The target was a YtkA-like domain-containing protein from Macrococcus.

Target sequence: MKKVLLLMVVSMLLVACNGKKEIKVEEQPKANEMSRFSVKITEGGKAVDDFKGTATFQMKGMDHGTIEANLNHQQDGIYENEIKLPMAGKWTAKIKGNNIDKTIELDIK

Starting nanobody, numbered sequentially: QLQLVESGGGLVQAGGSMRLSCAASRNIANLDVGWHRQAPGKQRELVAKIWGSAPYDADSVKGRFTISRDNTKNTVYLQMNSLKVEDTAVYYCAAENVQTLEEYWGQGTQVTVSS

This is the structural model for those sequences.
Amino acid sequence: MKKVLLLMVVSMLLVACNGKKEIKVEEQPKANEMSRFSVKITEGGKAVDDFKGTATFQMKGMDHGTIEANLNHQQDGIYENEIKLPMAGKWTAKIKGNNIDKTIELDIK
Amino acid sequence: QLQLVESGGGLVQAGGSMRLSCAASRNIANLDVGWHRQAPGKQRELVAKIWGSAPYDADSVKGRFTISRDNTKNTVYLQMNSLKVEDTAVYYCAAENVQTLEEYWGQGTQVTVSS
């Protein structure tokens, strides 16, 4: 298993779970305002530039109430959108598309 | 269309309590619902809101105000305790669809806290 890159920013651990596709959170949204969410998607260390899919956000501890956004390609495996998450706290973001189905935990401020 | 109607405002002595109600014309379980206030000469500010079962209170009212909801009655409440003169404002109920960001606003209810 390759080592996960460590960052000094508020970070999410990438789940290296299979098939060599990895997702790294580059920017997480802020609570209660339209703000940027972006991820970098790689396969075997190379940028994935043809991903088509969504991010689905759910606050942890709630059994309903999801927020969904398309992930728009920027460049070099980076995908983004703006999103408004109504509350600070622990969230999950489910990234799904192109045989990718990965869940990332976020600590939203 | 969603209509929000506030009630429960009025005149209260400093140190007193008051409960505001916001009745919605239909189900609001999936909305981000809350209370804002606008004092004379000031900008409107968020007071409290609730998303699902998660409440939020602004620092200026923390420990004194409590937001709650009763989804069976399509109603959101603001319990206001230990009221201060600076809590005097028009209080608005507002709801937001978290997916579309469409906003819905009530017409407001006056709360006046006298010393």
């Amino acid at each position: 298993m390759k080592k996960v890159l460590l960052l000094m920013v508020v970070s999410m651990l990438l789940v290296a779970c299979n098939g060599k596709k990895e997702i790294k959170v580059e920017e997480q949204p802020k609570a209660n305002e339209m703000s940027r969410f972006s991820v970098k998607i790689t396969e075997g260390g190379k940028a994935v530039d043809d991903f088509k899919g969504t991010a689905t956000f759910q606050m942890k501890g709630m059994d309903h109430g999801t927020i969904e956004a398309n992930l728009n390609h920027q460049q070099d495996g980076i995908y983004e959108n703006e999103i408004k998450l109504p509350m600070a706290g622990k969230w999950t973001a489910k990234i799904k598309g192109n045989n990718i189905d990965k869940t990332i935990e976020l600590d939203i401020k | 269309q969603l209509q929000l109607v506030e009630s429960g405002g009025g005149l209260v002595q400093a140190g007193g309590s008051m409960r505001l109600s916001c009745a919605a014309s239909r189900n609001i379980a999936n909305l981000d619902v809350g209370w804002h206030r606008q004092a004379p000469g000031k900008q409107r500010e968020l007071v409290a809101k609730i998303w699902g079962s998660a409440p939020y209170d602004a620092d200026s009212v923390k420990g004194r105000f409590t937001i709650s909801r009763d989804n069976t009655k399509n109603t959101v409440y603001l319990q206001m305790n230990s009221l201060k003169v600076e809590d005097t404002a028009v209080y608005y109920c507002a709801a937001e669809n978290v997916q579309t960001l469409e906003e819905y606003w009530g017409q407001g209810t006056q709360v006046t806290v006298s010393s």

None of these binders was made or assayed, so all structures and binding effects are predictions.

## Mutant 1

Modelled with the target, Gly52Asp/Glu96Gln seemed a far weaker binder than the starting design, which remained the reference. In the binder, Gly52 (CDR2) had grazed target Met62, and Glu96 (CDR3) had formed a salt bridge with target Lys84. The mutant had no reliable pose. Losing the charge pair or placing a carboxylate beside methionine could each have hurt.

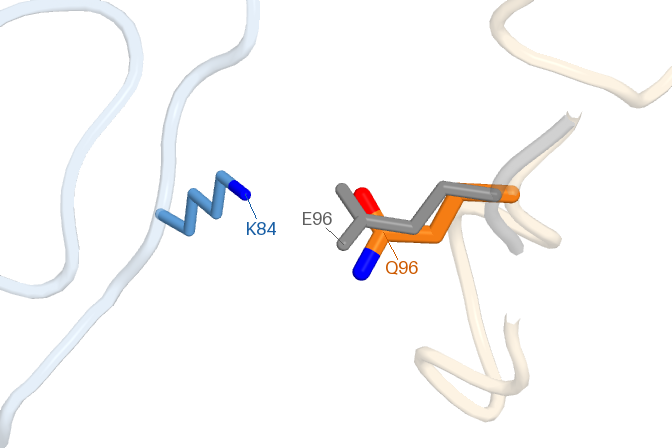
Glu96Gln overlaid on the reference pose near target Lys84, with the old side chain gray, the new one orange and target residues blue. Only one of the repeated predictions is pictured each time, with dashes for its possible hydrogen bonds; some don't hold up in repeat predictions, and the text doesn't count them.

## Mutant 2

With Asn30Leu/Val98Tyr, the nanobody was predicted to bind far worse. Its Asn30 (CDR1) had only brushed target His64, whereas Val98 had rested against target Ile67 and Pro86. No convincing complex emerged. Tyrosine may have been too bulky for valine's place, although neither replacement was tried alone.

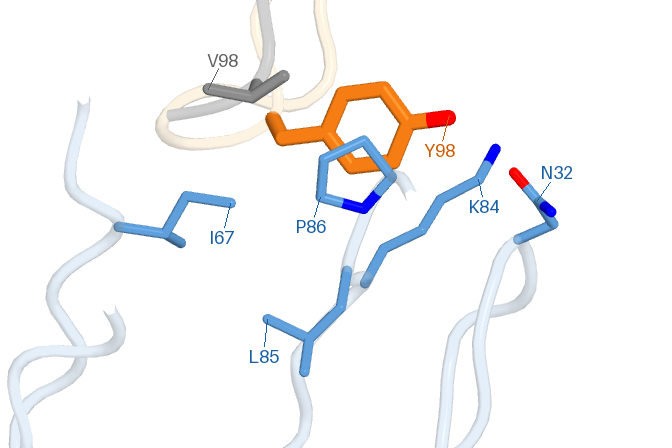
Val98Tyr near target Ile67, Lys84 and Pro86.

## Mutant 3

Asp32Met/Lys49Ile/Gly52Trp was about level with the reference in computed binding and was not kept. Binder Met32 lay against target Pro86, as aspartate had. Ile49 retained contact with target Met87 but lost lysine's hydrogen bonds to target Asn32 and the Pro86 backbone. Trp52 added packing against target Met62, His64 and Gly65, so gains and losses may have cancelled.

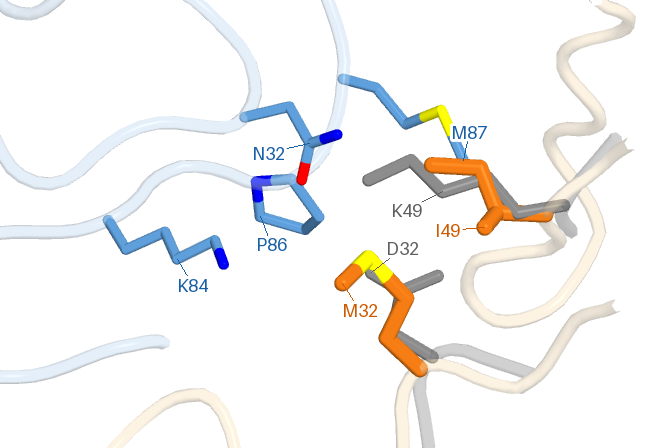
Lys49Ile and Asp32Met near target Asn32, Pro86 and Met87.

## Mutant 4

Trp51Tyr severely compromised predicted affinity. This CDR2 tryptophan had nestled against target Met62, Gly65, Pro86 and Met87, and the mutant could not be placed with confidence. Tyrosine's smaller ring probably covered this largely nonpolar patch less well.

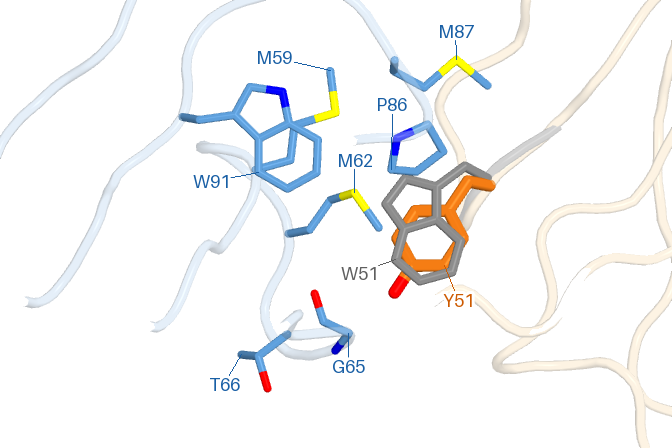
Trp51Tyr overlaid on the reference pose among target Met59, Met62, Pro86 and Met87.

## Mutant 5

Checked in silico, Gly52Met/Ser53Lys/Asn97Asp looked like an upgrade and became the reference. Binder Met52 packed against target Met62, His64 and Gly65, where glycine had offered little. Lys53 leaned on target Met62 more fully than serine had, while binder position 97 made no lasting contact before or after. The added CDR2 packing was a plausible cause, but this mutant could not apportion the credit.

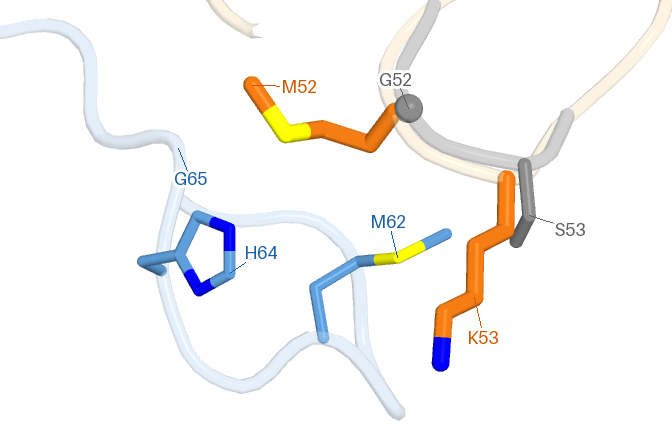
Gly52Met and Ser53Lys near target Met62, His64 and Gly65.

## Mutant 6

The modelled Lys49Val/Met52Asn/Leu101Lys mutant appeared much weaker than the reference, and its placement was uncertain. Valine could not supply binder Lys49's side-chain hydrogen bonds, and asparagine was shorter and more polar than Met52. Binder Leu101 had lain against target Met34 and Lys84, so a lysine there may also have brought charge repulsion.

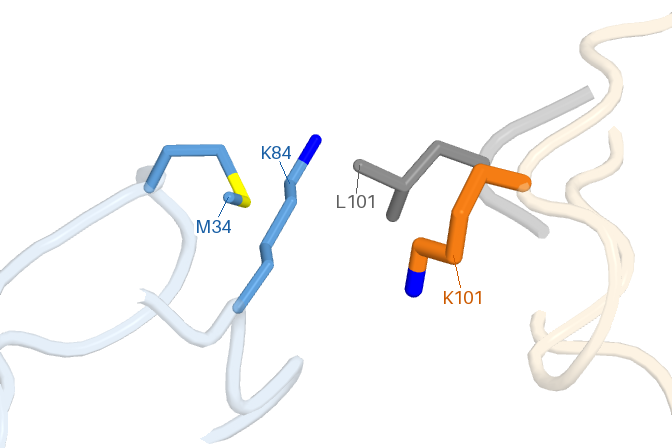
Leu101Lys overlaid on the reference pose near target Met34 and Lys84.

## Mutant 7

With Trp51Phe/Glu96Ile, binding was expected to be far poorer. Binder Trp51 had covered target Met59, Gly65, Pro86 and Met87, while Glu96 had paired with target Lys84. The mutant shrank the ring and removed the charge together, and either could explain why no dependable pose was found.

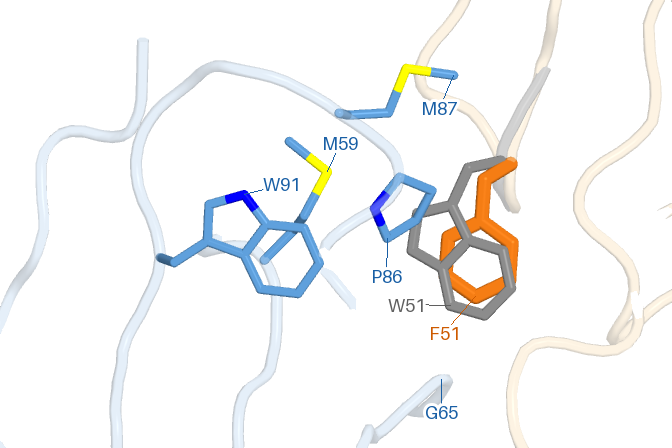
Trp51Phe overlaid on the reference pose among target Met59, Pro86, Met87 and Trp91.

## Mutant 8

Ala29Val/Pro55Thr was a stronger predicted binder than the reference and took its place. Binder position 29 still had no persistent target contact, and Thr55 skimmed target Met87 as proline had. The neighbouring binder Ala54, however, gained packing against Met87. A small loop adjustment may have helped, though neither replacement was isolated.

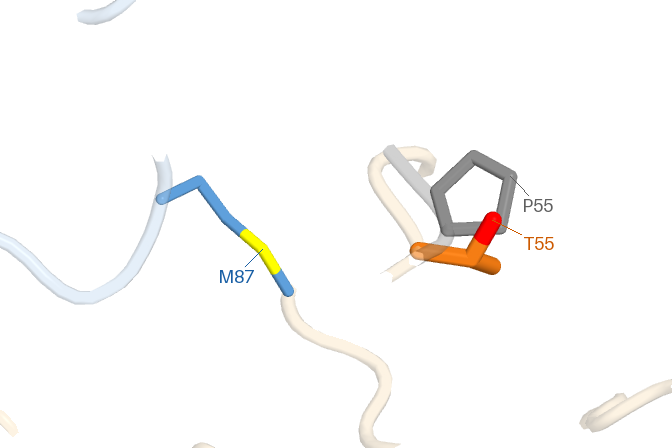
Pro55Thr beside target Met87.

## Mutant 9

Gln99Thr reduced computed affinity. Binder Gln99 had hydrogen-bonded to the backbone of target Glu68, whereas threonine held no stable contact. Although also polar, it was probably too short to span the gap.

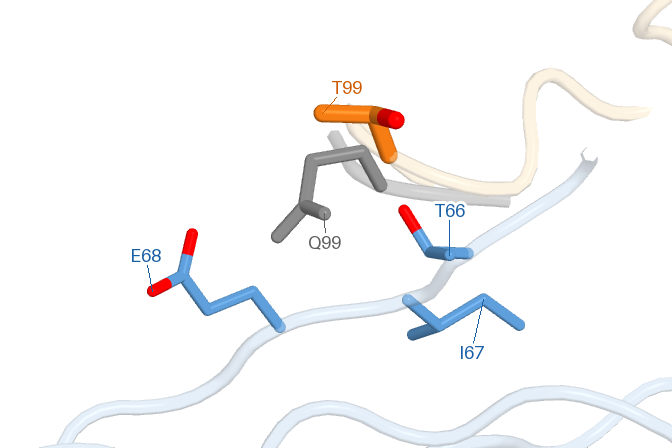
Gln99Thr near target Thr66, Ile67 and Glu68.

## Mutant 10

In silico, Asp32Trp looked like a major downgrade. Both the old and new binder side chains sat against target Pro86, so the contacts did not explain the loss. Bulk was one possibility, since flexible methionine had appeared tolerable here amid the other replacements of mutant 3.

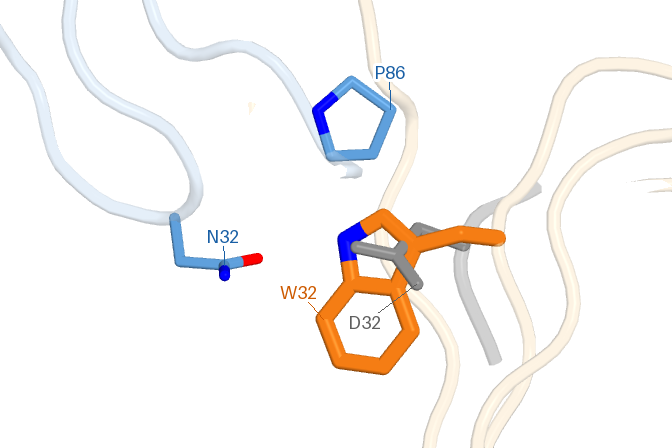
Asp32Trp near target Asn32 and Pro86.

## Mutant 11

Modelled in the complex, Trp51Val seemed a far weaker binder. In the reference, binder Trp51 contacted target Met59, Gly65, Pro86, Met87 and Trp91. Valine gave no trustworthy pose, suggesting that hydrophobicity without a broad surface was insufficient.

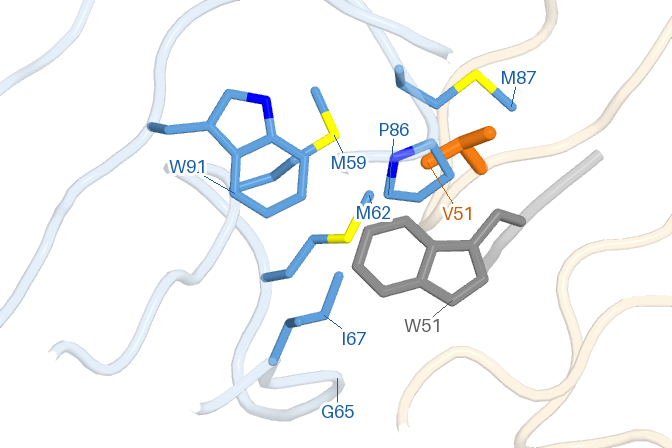
Trp51Val overlaid on the reference pose among target Met59, Pro86, Met87 and Trp91.

## Mutant 12

With Trp51Gln, the nanobody was predicted to bind much worse, and its position on the target was unresolved. Glutamine could donate a hydrogen bond, as tryptophan could, but presumably offered no substitute for the flat indole against the target's methionines and proline.

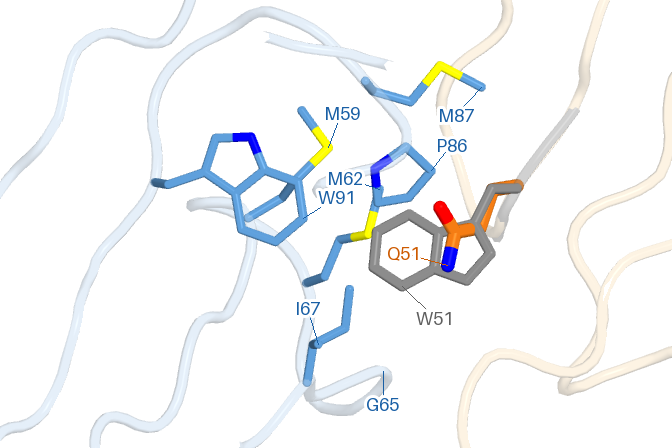
Trp51Gln overlaid on the reference pose among target Met59, Pro86, Met87 and Trp91.

## Mutant 13

The Met52Gly reversion was a weaker computed binder than the reference. Packing against target Met62, His64 and Gly65 dwindled to a light touch on Met62. Binder Trp51 gained contact with target Met62, and binder Ala54 with target Met59, but these evidently did not compensate. This single replacement supported a contribution from Met52 to the gain in mutant 5.

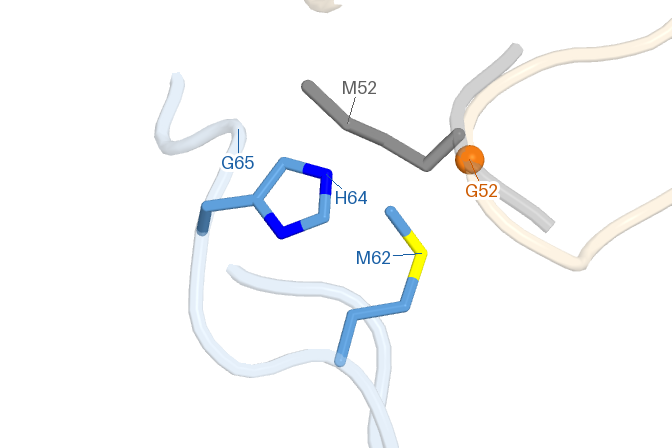
Met52Gly near target Met62, His64 and Gly65.

## Mutant 14

Lys53Ser/Thr55Val/Glu96Tyr sharply lowered predicted affinity and left no credible pose. In the reference, binder Lys53 and Thr55 only grazed target Met62 and Met87, respectively, whereas Glu96 both packed against and formed a salt bridge with target Lys84. Losing that pairing was the likeliest cause, although it was not tested alone.

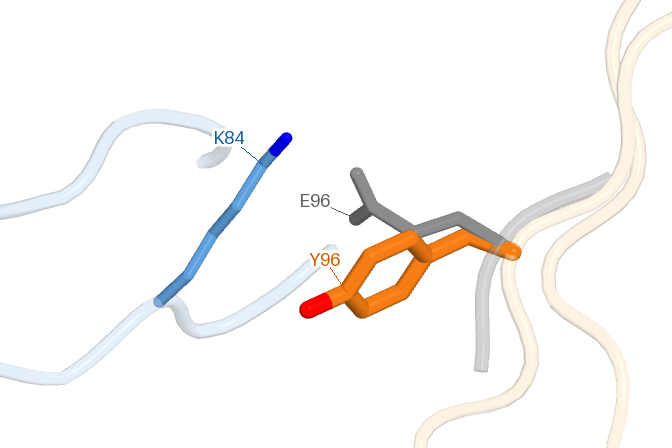
Glu96Tyr overlaid on the reference pose beside target Lys84.

## Mutant 15

Assessed computationally, Lys49Phe/Trp51Ile/Gln99Arg looked like a large step down, with no well-defined complex. The binder lost its indole and the lysine that had bonded to target Asn32 and the Pro86 backbone. Arginine also replaced the glutamine that had reached the target Glu68 backbone. Any of these changes could have contributed.

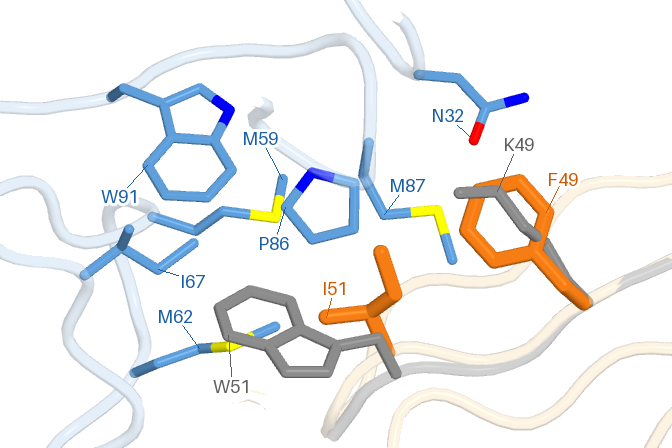
Trp51Ile and Lys49Phe overlaid on the reference pose near target Asn32, Met59, Pro86 and Met87.

## Mutant 16

Once modelled, Ile28Val seemed a stronger binder and became the reference. Neither side chain at this CDR1 position made sustained contact with the target. Elsewhere, binder Lys53 gained a hydrogen bond to the backbone of target Gly61. The benefit was presumably indirect, perhaps arising from how the loops settled.

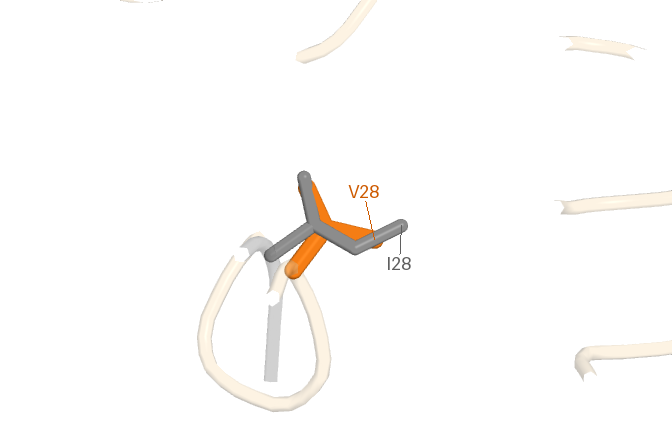
Ile28Val, with no target residue close enough to be drawn.

## Mutant 17

With Lys53Ser, the nanobody was expected to bind about equally well, and the reference kept its lysine. Serine lost the bond to target Gly61 and only brushed target Met62. Those lysine contacts therefore seemed dispensable, leaving the gain in mutant 16 without a clear explanation.

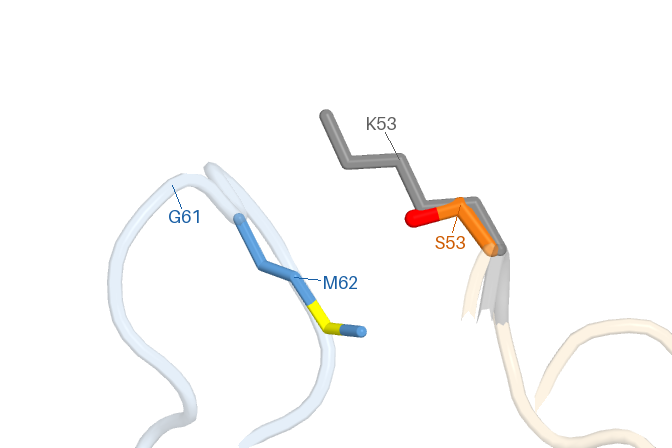
Lys53Ser near target Gly61 and Met62.

## Mutant 18

Glu96Asp/Gln99Val was a far weaker predicted binder than the reference. Binder Asp96 preserved the salt bridge to target Lys84 but lost glutamate's packing against it. Val99 could not bond to the target Glu68 backbone, and binder Lys53 lost its bond to target Gly61. Keeping the charge was thus insufficient in this pair, though each replacement's share was unknown.

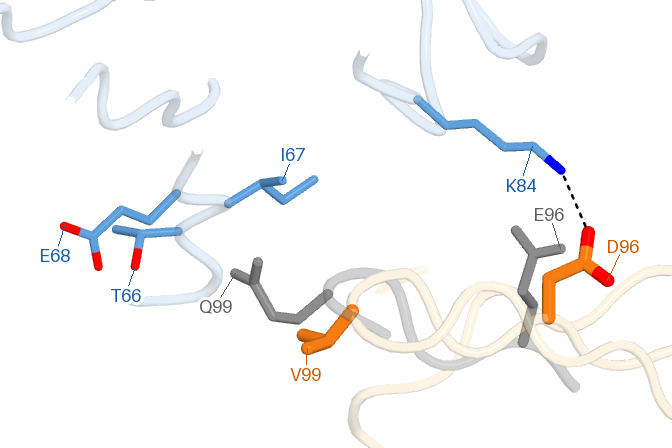
Glu96Asp and Gln99Val near target Ile67, Glu68 and Lys84.

## The resulting design

The best design was mutant 16, carrying Ile28Val/Ala29Val/Gly52Met/Ser53Lys/Pro55Thr/Asn97Asp. It was predicted to bind far better than the starting nanobody, with a confidently modelled interface.

Final sequence: QLQLVESGGGLVQAGGSMRLSCAASRNVVNLDVGWHRQAPGKQRELVAKIWMKATYDADSVKGRFTISRDNTKNTVYLQMNSLKVEDTAVYYCAAEDVQTLEEYWGQGTQVTVSS

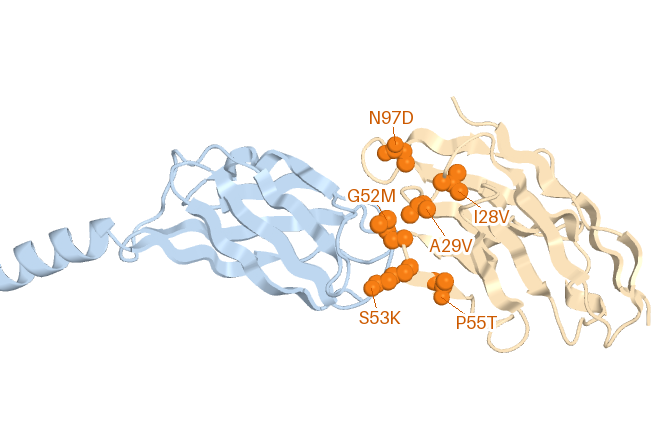
The final complex, with the target pale blue, the binder pale orange and side chains that differ from the start as orange spheres.

## What the predictions favored

The predictions favored tryptophan at binder position 51, spread over target Met59, Gly65, Pro86, Met87 and Trp91. Beside it, methionine at 52 extended the packing across target Met62, His64 and Gly65 and outperformed glycine. Glutamine at 99 supplied a polar group with enough reach for the target Glu68 backbone.

Other preferences were less certain because they rested on combined replacements. The best design kept Glu96 to pair with target Lys84, and Lys49 to donate hydrogen bonds to target Asn32 and the Pro86 backbone, although one mutant lost Lys49 without net cost. It also kept the aliphatic Val98 against target Ile67 and Pro86, and Leu101 against target Met34 and Lys84.

The models argued against smaller residues at binder position 51, even aromatic ones, as well as tryptophan at 32, short side chains at 99 and probably loss of glutamate at 96. Predicted gains came with the central contacts preserved, packing added at their edge and modest changes in nearby loop residues.